Biochemist: The target is a DUF3221 domain-containing protein from Paenibacillus: MKIFALLLTVLLTFSGCSSMESEGGAQRTEIIGNVTAEQLLAREPGADIFQWEGLVYLNAEEIEWVQEEELEPGDLVGTIQQVYEQNRPFVDGMATVLPEGTEIYESKPHLGPILLAKKGDTYIKYLALIEG

The starting antibody Fv, numbered sequentially along each chain, is: VH: DVQLQESGPSLVKPSQTLSLTCSVTGDSITNTTNSWIRKFPGNRLEYMGYVNRRDGALYNPSLKSRISITRDTSKNQYYLDLNSVTTEDTATYYCANVARAYWGQGTLVTVSA VL: DIVLTQSPATLSVTPGNSVSLSCRASQSVLFYLHWYQQKSHESPRLLIKATDILISGIPSRFSGSGSGTDFTLSINSVETEDFGMYFCQQSMAYPFTFGGGTKLEIK

Predicted starting complex, target first:
């Protein structure tokens, strides 16, 4: 069941509609690259994300193909340094939901776009927003 | 300016391994997404996979048992190995960083007896 | 795999007219839908990322819209340089997939 994708679609649609209409249909122009945290948050202000080594990672608990991967924590890659506050640049080590000090691990087996955030005795999978 | 250039054989026999090199100039591949994409006759595009920082890789499941994408950051090159090819692997192969819109010119590989 | 279905397969247009190209996904890709142009003997060129974000250097006559499963690329006042193939691509679900393409040609 792809319920997670449908729920995210509804949230993005509702959150983004008024912004697009308030812009009067103006075309947004951005520098080439992967989707940034600011671009994502403009469309989905409540997104559970963090930024690490220049990539935005999205909570993947409701992304079915990610949850089907049987992954364990590998090496510790770092910790969340600070919680994002509106009107500041989003930088590496910031998170919108994960608290400061949260440990971030590589996946084992190593899948390039997935990192694991430790929450108590469990791990939450996060998916890098890589456009290729 | 950044340039990507594919190199390798243009003709491969069935059951052999197709090996391609992407040579990158003008930027380092150390912290980039280093992708391979192919275009079949009839204009169908397939994302094959990538290798990125810390040698993280992600492969198309349809190719997982046959594909390997690797890199050599000292040479600023990355590589595609596709094992056990068939005529259905005939395609134009591109190396790319899609998000940054850097693409090679593409190289046609024909798999034929 | 998420299947992206593009329609029409071929679109004939007189320069100066406006067109819309459709991309429909077999399941939601949220807003992670990107548009490419590919002219004969060239590599794909990214036009629009994430549904509606126009890439720097792409003419403002190009725009994107949609969400979830239904997406549109619009070209206002088509110019002769716009003829070629157009592909949509999703990056929400692995494996990433492309649509079958729409050929934009002179009428």
């Amino acid at each position: 069941m792809k319920i997670f994708a449908l729920l995210l679609t509804v949230l993005l649609t509702f959150s983004g509609c008024s912004s697009m209409e308030s812009e009067g249909g103006a075309q947004r122009t951005e520098i080439i690259g992967n989707v940034t945290a600011e671009q994502l948050l403009a469309r989905e202000p409540g997104a559970d994300i963090f930024q690490w080594e220049g990539l935005v990672y999205l909570n993947a608990e409701e992304i079915e193909w990610v949850q089907e991967e049987e992954l364990e924590p590998g090496d510790l890659v770092g910790t969340i340094q600070q919680v994002y506050e509106q009107n500041r640049p989003f930088v590496d080590g910031m998170a919108t939901v994960l608290p400061e000090g949260t440990e971030i691990y590589e996946s084992k087996p190593h899948l390039g776009p997935i990192l694991l955030a430790k929450k108590g005795d469990t791990y939450i999978k996060y998916l890098a927003l890589i456009e290729g | 300016d950044v340039q990507l250039q594919e190199s390798g054989p243009s003709l491969v026999k069935p059951s052999q391994t197709l090996s391609l090199t992407c040579s990158v100039t003008g930027d380092s591949i150390t912290n980039t997404t280093n992708s391979w994409i192919r275009k079949f006759p009839g204009n169908r595009l397939e994302y094959m996979g990538y290798v990125n920082r810390r040698d993280g890789a992600l492969y198309n499941p349809s190719l997982k048992s046959r594909i390997s994408i690797t890199r050599d950051t000292s040479k600023n090159q990355y590589y595609l190995d596709l094992n056990s090819v068939t005529t259905e692997d005939t395609a134009t192969y591109y190396c790319a960083n899609v998000a940054r819109a850097y693409w090679g010119q593409g190289t046609l590989v024909t798999v034929s007896a | 795999d998420i299947v992206l279905t593009q329609s029409p397969a071929t679109l004939s247009v007189t320069p100066g007219n406006s067109v819309s190209l459709s991309c429909r996904a077999s399941q939601s890709v949220l807003f992670y839908l990107h548009w490419y142009q590919q002219k004969s003997h060239e590599s794909p060129r990214l036009l629009i990322k994430a549904t509606d974000i126009l890439i720097s250097g792409i003419p403002s006559r190009f725009s994107g819209s949609g969400s979830g499963t239904d997406f549109t690329l619009s070209i206002n006042s088509v110019e002769t340089e716009d003829f070629g193939m157009y592909f949509c691509q999703q990056s929400m679900a692995y494996p990433f997939t492309f649509g079958g393409g729409t050929k934009l040609e002179i009428k």

Structural biologist: Every structure and binding effect we discuss is computed rather than measured.

Biochemist: Should I prioritize VH Tyr50Arg with VH Gly56Ser, both in CDR-H2, when choosing which binders to make?

Structural biologist: No, deprioritize it; predicted binding falls. In the starting design, our reference, VH Tyr50 rests against target Ile130, and VH Gly56 grazes target His110 and Gly112. The variant cannot be placed reliably, so its contacts are unknown. Trading an aromatic ring for a charge beside isoleucine may be costly, but neither replacement is isolated.

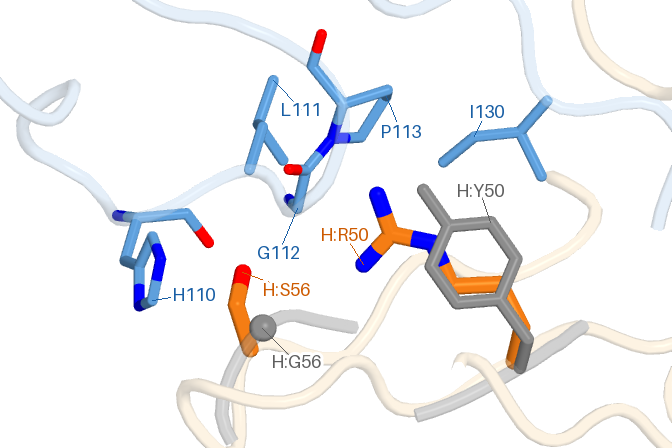
VH Tyr50Arg and Gly56Ser overlaid on the earlier pose, with old side chains gray, new ones orange, and target residues including His110, Gly112 and Ile130 blue. The close-ups each come from a single predicted structure, whose polar contacts are dashed; a bond that most other predictions lack is treated as absent in the text.

Biochemist: Does the VL Ser91Thr variant, in CDR-L3, hold on to the target more tightly?

Structural biologist: Seemingly not; its modelled grip stays similar. Serine sits against target Glu131, whereas threonine only brushes target Leu129 and Ile130. Some CDR-H3 packing on target Ile32 and Gly33 also goes, apparently at little cost. The reference stands.

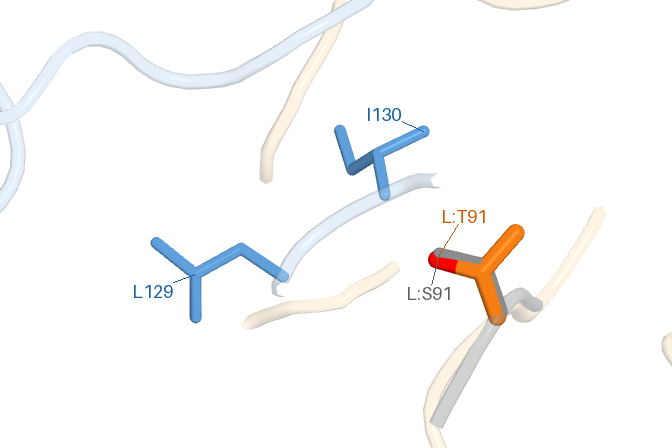
VL Ser91Thr near target Leu129 and Ile130, with the old binder overlaid on the new pose.

Biochemist: What is your best estimate: does VL Ile55Leu, in CDR-L2, strengthen, weaken or preserve binding?

Structural biologist: Preserves it, by this prediction. Isoleucine touches target Ile32, while leucine finds no lasting partner, and VH Ala101 loses that same target residue. Those contacts seem dispensable here, but with no gain, isoleucine stays.

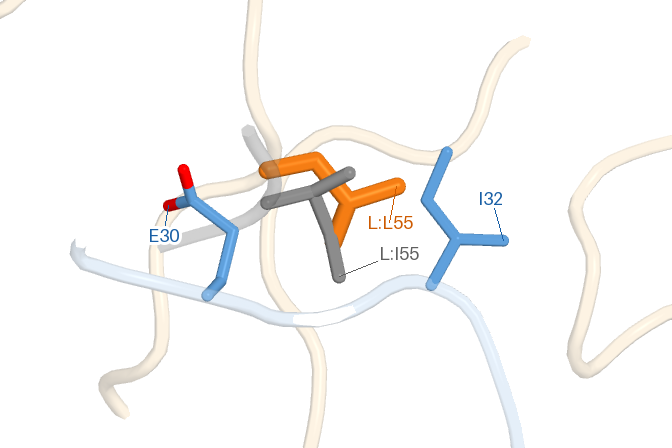
VL Ile55Leu with target Glu30 and Ile32.

Biochemist: What is the expected affinity change for VH Gly56Asp in CDR-H2 together with VL Met92Leu in CDR-L3?

Structural biologist: A large predicted increase. Where glycine hardly reaches target His110, aspartate packs against it and forms a hydrogen bond, a natural pairing of carboxylate and imidazole. VL Met92 leans on target Ile63, while the leucine makes a backbone hydrogen bond to target Trp65. The pose also shifts, and VH Arg53 loses its salt bridge to target Glu53. I cannot credit either replacement alone; both enter the new reference.

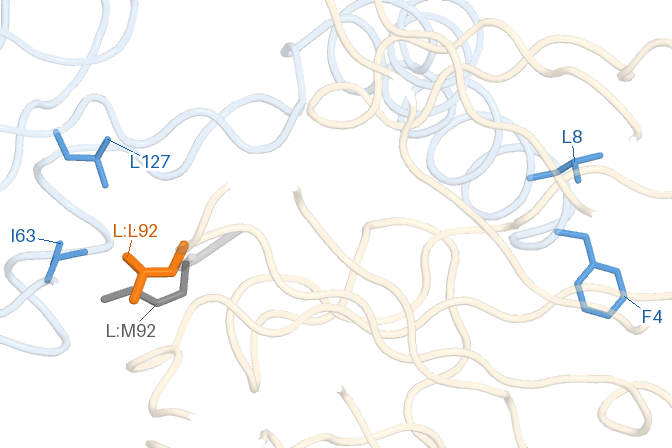
VL Met92Leu with target Phe4, Leu8, Ile63 and Leu127.

Biochemist: Is VL Leu30Arg, in CDR-L1, harmful or helpful?

Structural biologist: Harmful to predicted binding, apparently. Leucine just grazes target Leu58, and arginine gains a salt bridge with target Glu44. That looks attractive, so the contacts don't explain the decline. We keep leucine.

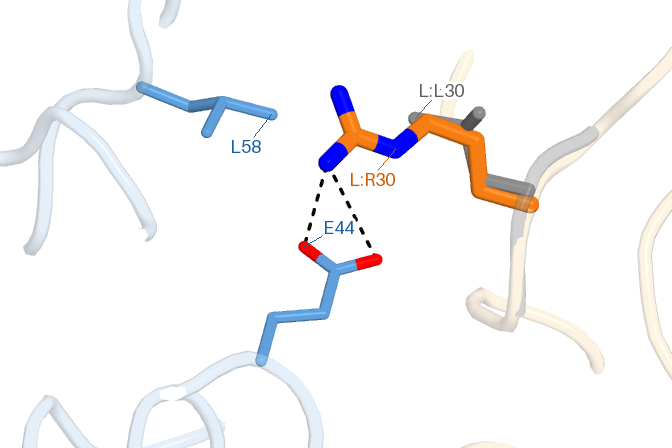
VL Leu30Arg with target Glu44 and Leu58.

Biochemist: Imagine a design differing from the reference only by VH Ser35Val in CDR-H1 and VL Phe31Trp in CDR-L1. How would its affinity compare?

Structural biologist: Far lower, as computed, so both are dropped. Valine lacks the hydroxyl with which serine bonds to the backbone of Gly132, the target's last residue. VH Thr33 and VH Val98 lose contacts there too. Tryptophan keeps phenylalanine's packing on target Leu40 and Arg43, adding target Val35 and a hydrogen bond to target Glu44. I suspect the losses around the target's terminus dominate, though the larger ring could share the blame.

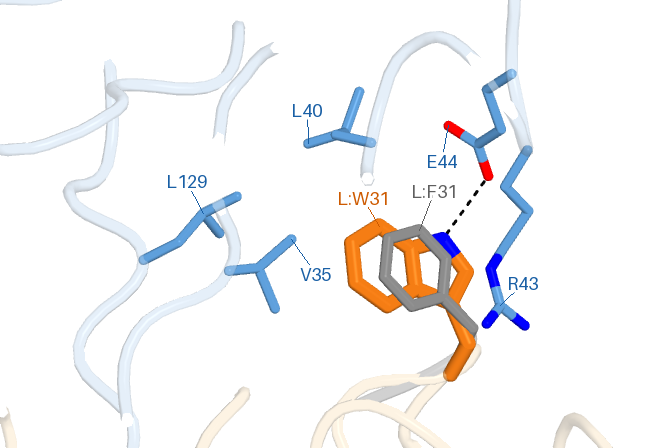
VL Phe31Trp with target Val35, Leu40, Arg43 and Glu44.

Biochemist: Should I prioritize VH Asn52Phe, in CDR-H2?

Structural biologist: Yes; predicted binding rises, and this becomes the reference. Asparagine has no stable target contact, whereas phenylalanine lies against target Leu55, and covering that hydrophobic side chain plausibly supplies the gain. Other contacts rearrange: VH Arg53 regains its salt bridge to target Glu53, VH Arg54 loses one to target Glu106, and VL Phe96 takes over packing on target Glu131 from VH Val98 and VL His34.

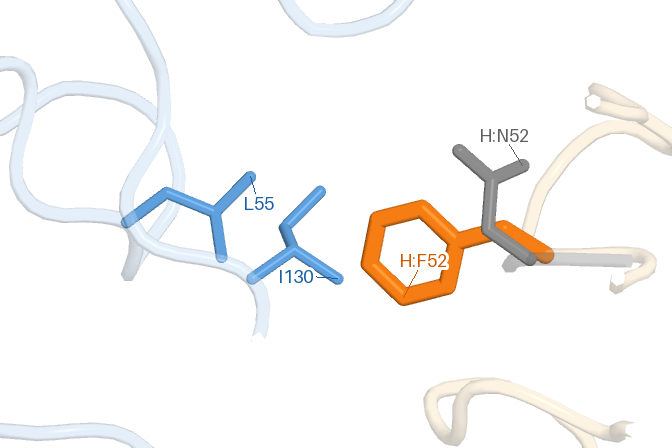
VH Asn52Phe with target Leu55 and Ile130.

Biochemist: Does VH Arg54Lys, in the same loop, give a tighter hold?

Structural biologist: Seemingly not; the modelled grip loosens, so arginine stays. Both side chains form a salt bridge with target Glu53. Arginine's broad guanidinium group may offer better bonding geometry, but the contacts alone don't distinguish them.

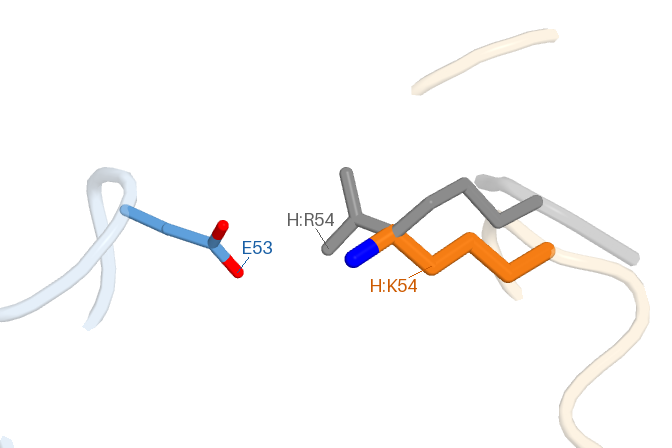
VH Arg54Lys with target Glu53.

Biochemist: Would you estimate that VH Val98Ile, in CDR-H3, strengthens, weakens or preserves binding?

Structural biologist: Preserves it, by the computed estimate. Isoleucine retains valine's packing and backbone hydrogen bond with target Gly132 and also touches target Glu131. CDR-L2 gains contacts along target Gln27 to Thr29, without evident benefit. Either branched side chain seems to support the backbone bond, and valine remains.

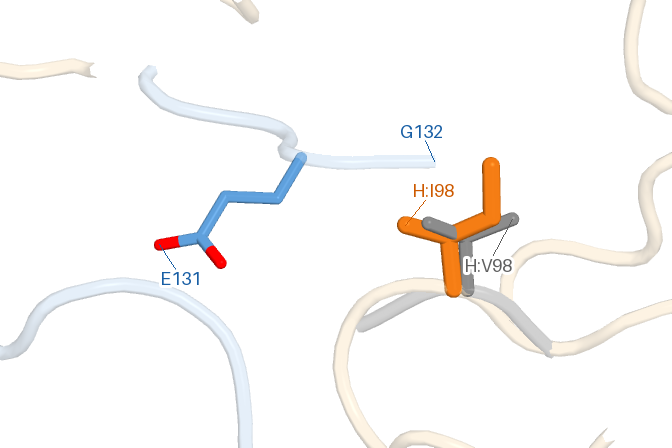
VH Val98Ile with target Glu131 and Gly132.

Biochemist: What affinity change is expected for VH Ser35Tyr with the framework replacement VL Lys49Asn?

Structural biologist: A large predicted decrease, so neither is kept. Serine only skims target Gly132 in this reference; tyrosine packs there and bonds to its backbone, but VH Val98 loses its own bond to that residue. Asparagine preserves lysine's bond to the target Gly33 backbone, yet turns the salt bridge with target Glu131 into a hydrogen bond. CDR-H2 packing on target Ile130 and Pro113 disappears too. Crowding, the missing charge, or both could be responsible.

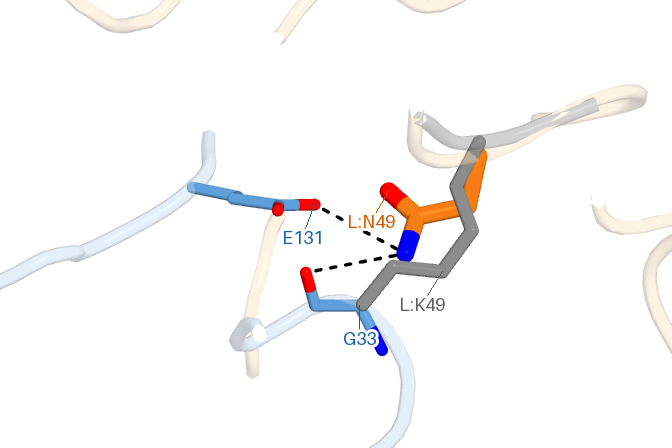
VL Lys49Asn near target Gly33 and Glu131, with the old binder overlaid on the new pose.

Biochemist: Is VL Ile53Leu, in CDR-L2, harmful or helpful?

Structural biologist: Neither, the prediction suggests. Isoleucine's packing against target Glu30 gives way to glancing contacts with target Gln39 and Arg43. These polar neighbours seem indifferent to which hydrophobic isomer they meet, and the reference is unchanged.

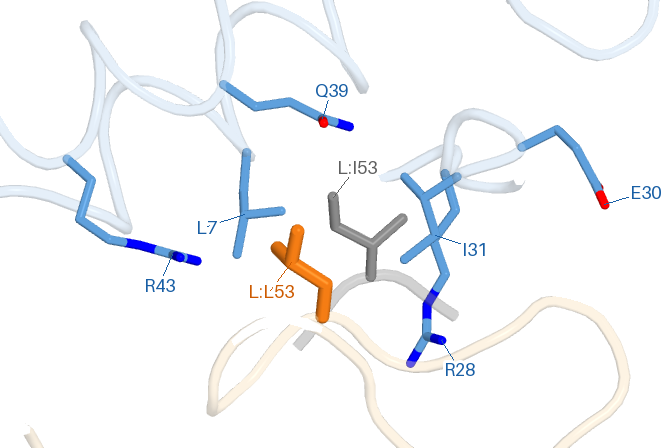
VL Ile53Leu with target residues including Glu30, Gln39 and Arg43.

Biochemist: Suppose the only difference is VH Ala99Phe, in CDR-H3. How would affinity compare?

Structural biologist: It is predicted to be far below the reference. Alanine nestles against target Gly33 and Asn34, while its backbone bonds to those of target Gly33 and Gly132. Phenylalanine touches target Gly33 and Glu131 but makes neither bond, and VL Lys49 loses its salt bridge. The ring probably prevents the backbones from approaching closely, so alanine stays.

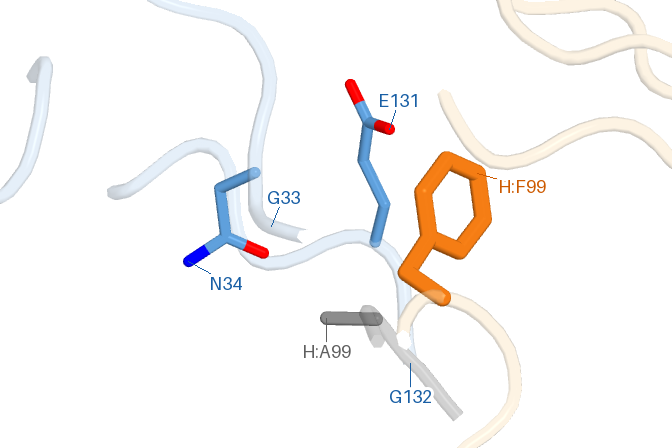
VH Ala99Phe with target Gly33, Asn34, Glu131 and Gly132.

Biochemist: Should a design with VL Phe31Gln and VL Leu92Tyr be a priority?

Structural biologist: No, set it aside; predicted binding falls sharply. Phenylalanine spans target Val35, Leu40 and Arg43, whereas glutamine contacts only the arginine, albeit with a hydrogen bond. Tyrosine loses leucine's backbone bond to target Trp65 and finds no steady substitute. Uncovering the hydrophobic patch is a plausible cost, but either replacement could drive the result.

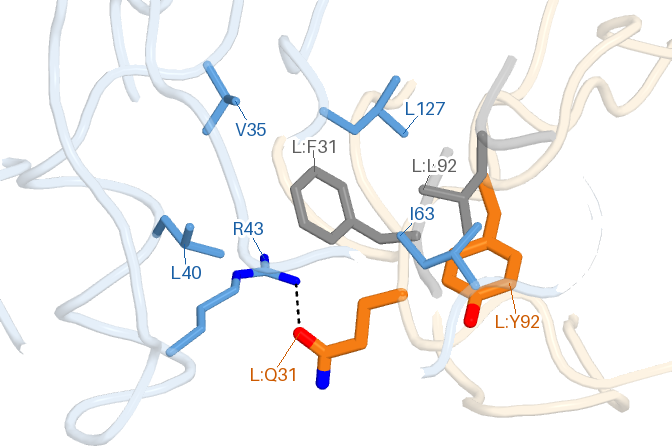
VL Phe31Gln and Leu92Tyr with target Val35, Leu40, Arg43, Ile63 and Leu127.

Biochemist: Does combining VL Leu30Arg and VL Ile53Leu tighten the hold?

Structural biologist: Seemingly not; the computed grip stays similar, and neither is adopted. Arginine again swaps a faint contact with target Leu58 for a salt bridge to target Glu44. VL residue 53 moves from target Glu30 to target Gln27 and Gln39, and VL Leu54 gains a backbone bond to that same Gln27. This might offset arginine's earlier penalty, though the reference has also changed since that comparison.

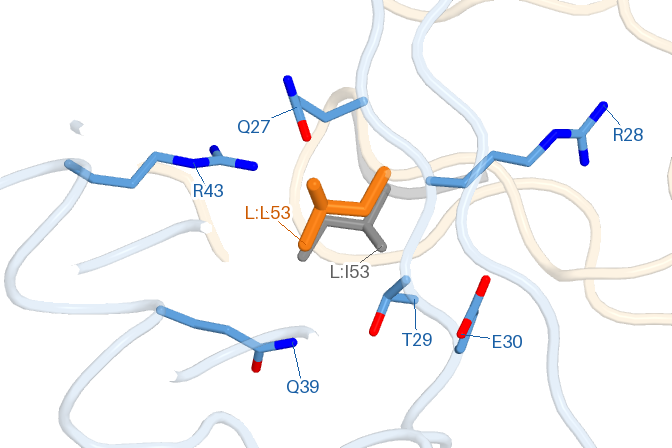
VL Ile53Leu with target residues including Gln27, Glu30 and Gln39.

Biochemist: What is your estimate for VL Tyr94Asp, in CDR-L3: stronger, weaker or preserved binding?

Structural biologist: Weaker, by this prediction. Both residues touch target Trp65, but a small carboxylate is presumably a poorer partner for an indole than an aromatic ring is. Packing gained elsewhere, including VH Thr33 on target Ile130, doesn't compensate. Tyrosine stays.

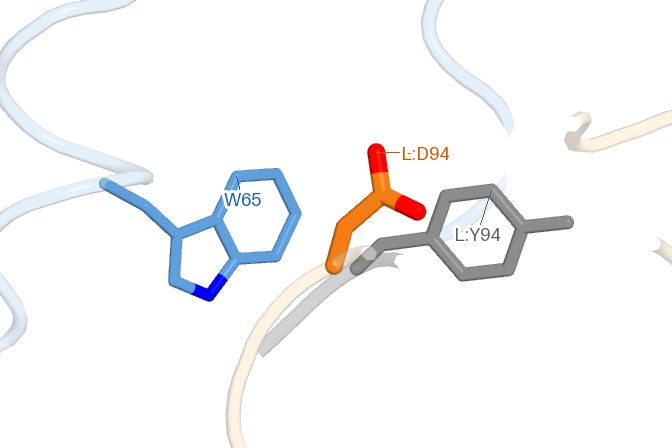
VL Tyr94Asp with target Trp65.

Biochemist: What is the expected affinity change for VL Leu54Arg with VL Ile55Leu, both in CDR-L2?

Structural biologist: None to speak of is predicted, so the reference holds. VL Leu54 brushes target Ala26, Arg28 and Glu30; its replacement packs against that arginine despite their like charges. VL residue 55 gives up target Ile32 for a faint touch on target Ile31. VL Ser56 gains a hydrogen bond to target Glu30, while VL Leu92 loses its bond to target Trp65. Gains and losses may roughly cancel.

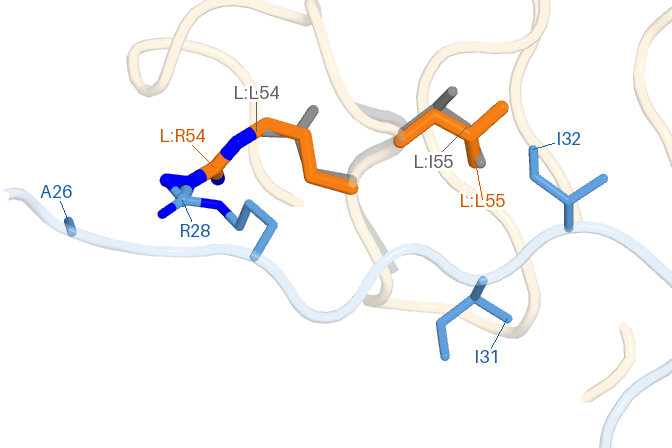
VL Leu54Arg and Ile55Leu with target Ala26, Arg28, Ile31 and Ile32.

Biochemist: Is VL His34Asn, in CDR-L1, harmful or helpful?

Structural biologist: Apparently harmful in the model, so histidine remains. Both residues only graze target Glu131, and VH Arg100 gains packing on target Ile32. The contacts leave this decline unexplained.

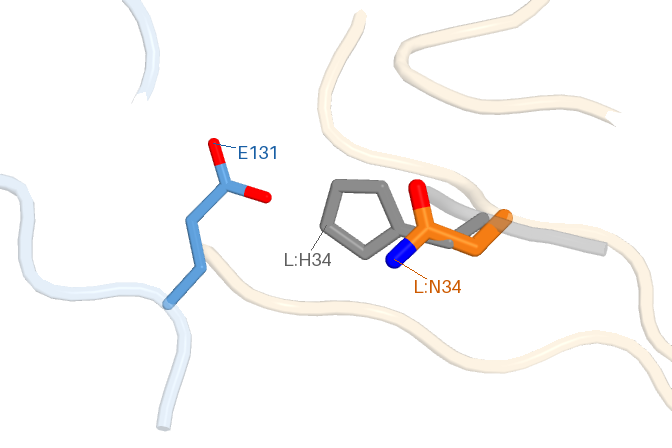
VL His34Asn with target Glu131.

Biochemist: Which design comes out best overall?

Structural biologist: The one carrying VH Asn52Phe, VH Gly56Asp and VL Met92Leu. It is predicted to bind far better than the start, with a confidently modelled interface. Its sequence is: VH: DVQLQESGPSLVKPSQTLSLTCSVTGDSITNTTNSWIRKFPGNRLEYMGYVFRRDDALYNPSLKSRISITRDTSKNQYYLDLNSVTTEDTATYYCANVARAYWGQGTLVTVSA VL: DIVLTQSPATLSVTPGNSVSLSCRASQSVLFYLHWYQQKSHESPRLLIKATDILISGIPSRFSGSGSGTDFTLSINSVETEDFGMYFCQQSLAYPFTFGGGTKLEIK

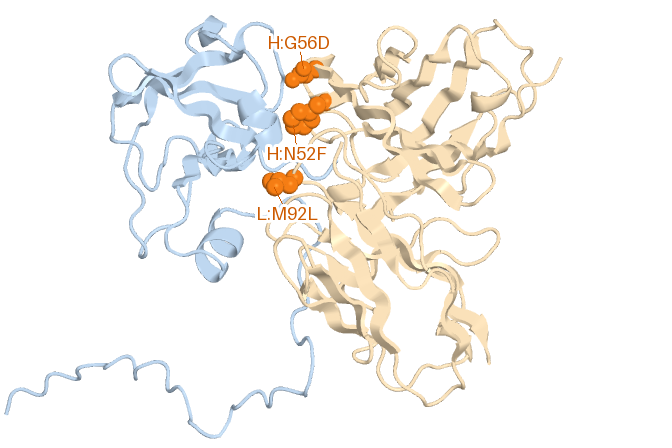
The whole final complex, with the target pale blue, the binder pale orange, and the side chains of VH Asn52Phe, VH Gly56Asp and VL Met92Leu as orange spheres.

Biochemist: What does this target want from a binder?

Structural biologist: The predictions favor a close backbone fit against target Gly33 and Gly132, with a small alanine at VH 99 and valine or isoleucine at VH 98. In CDR-H2 they favor phenylalanine at VH 52 over target Leu55 and arginine at VH 54 beside target Glu53. Aspartate at VH 56, facing target His110, and leucine at VL 92 are supported as a pair. An aromatic at VL 94 suits target Trp65, and histidine is preferred to asparagine at VL 34.

On evidence from paired replacements only, they also favor keeping VH Ser35 small and polar, VH Tyr50 against target Ile130, VL Phe31 on the patch around target Leu40, and VL Lys49 positive beside target Glu131. VL 53 to 55 tolerate the changes tried without gaining from them. The predictions argue against bulk near the target's terminus, against swapping contacting aromatics for polar side chains, and against assuming that an extra salt bridge will help.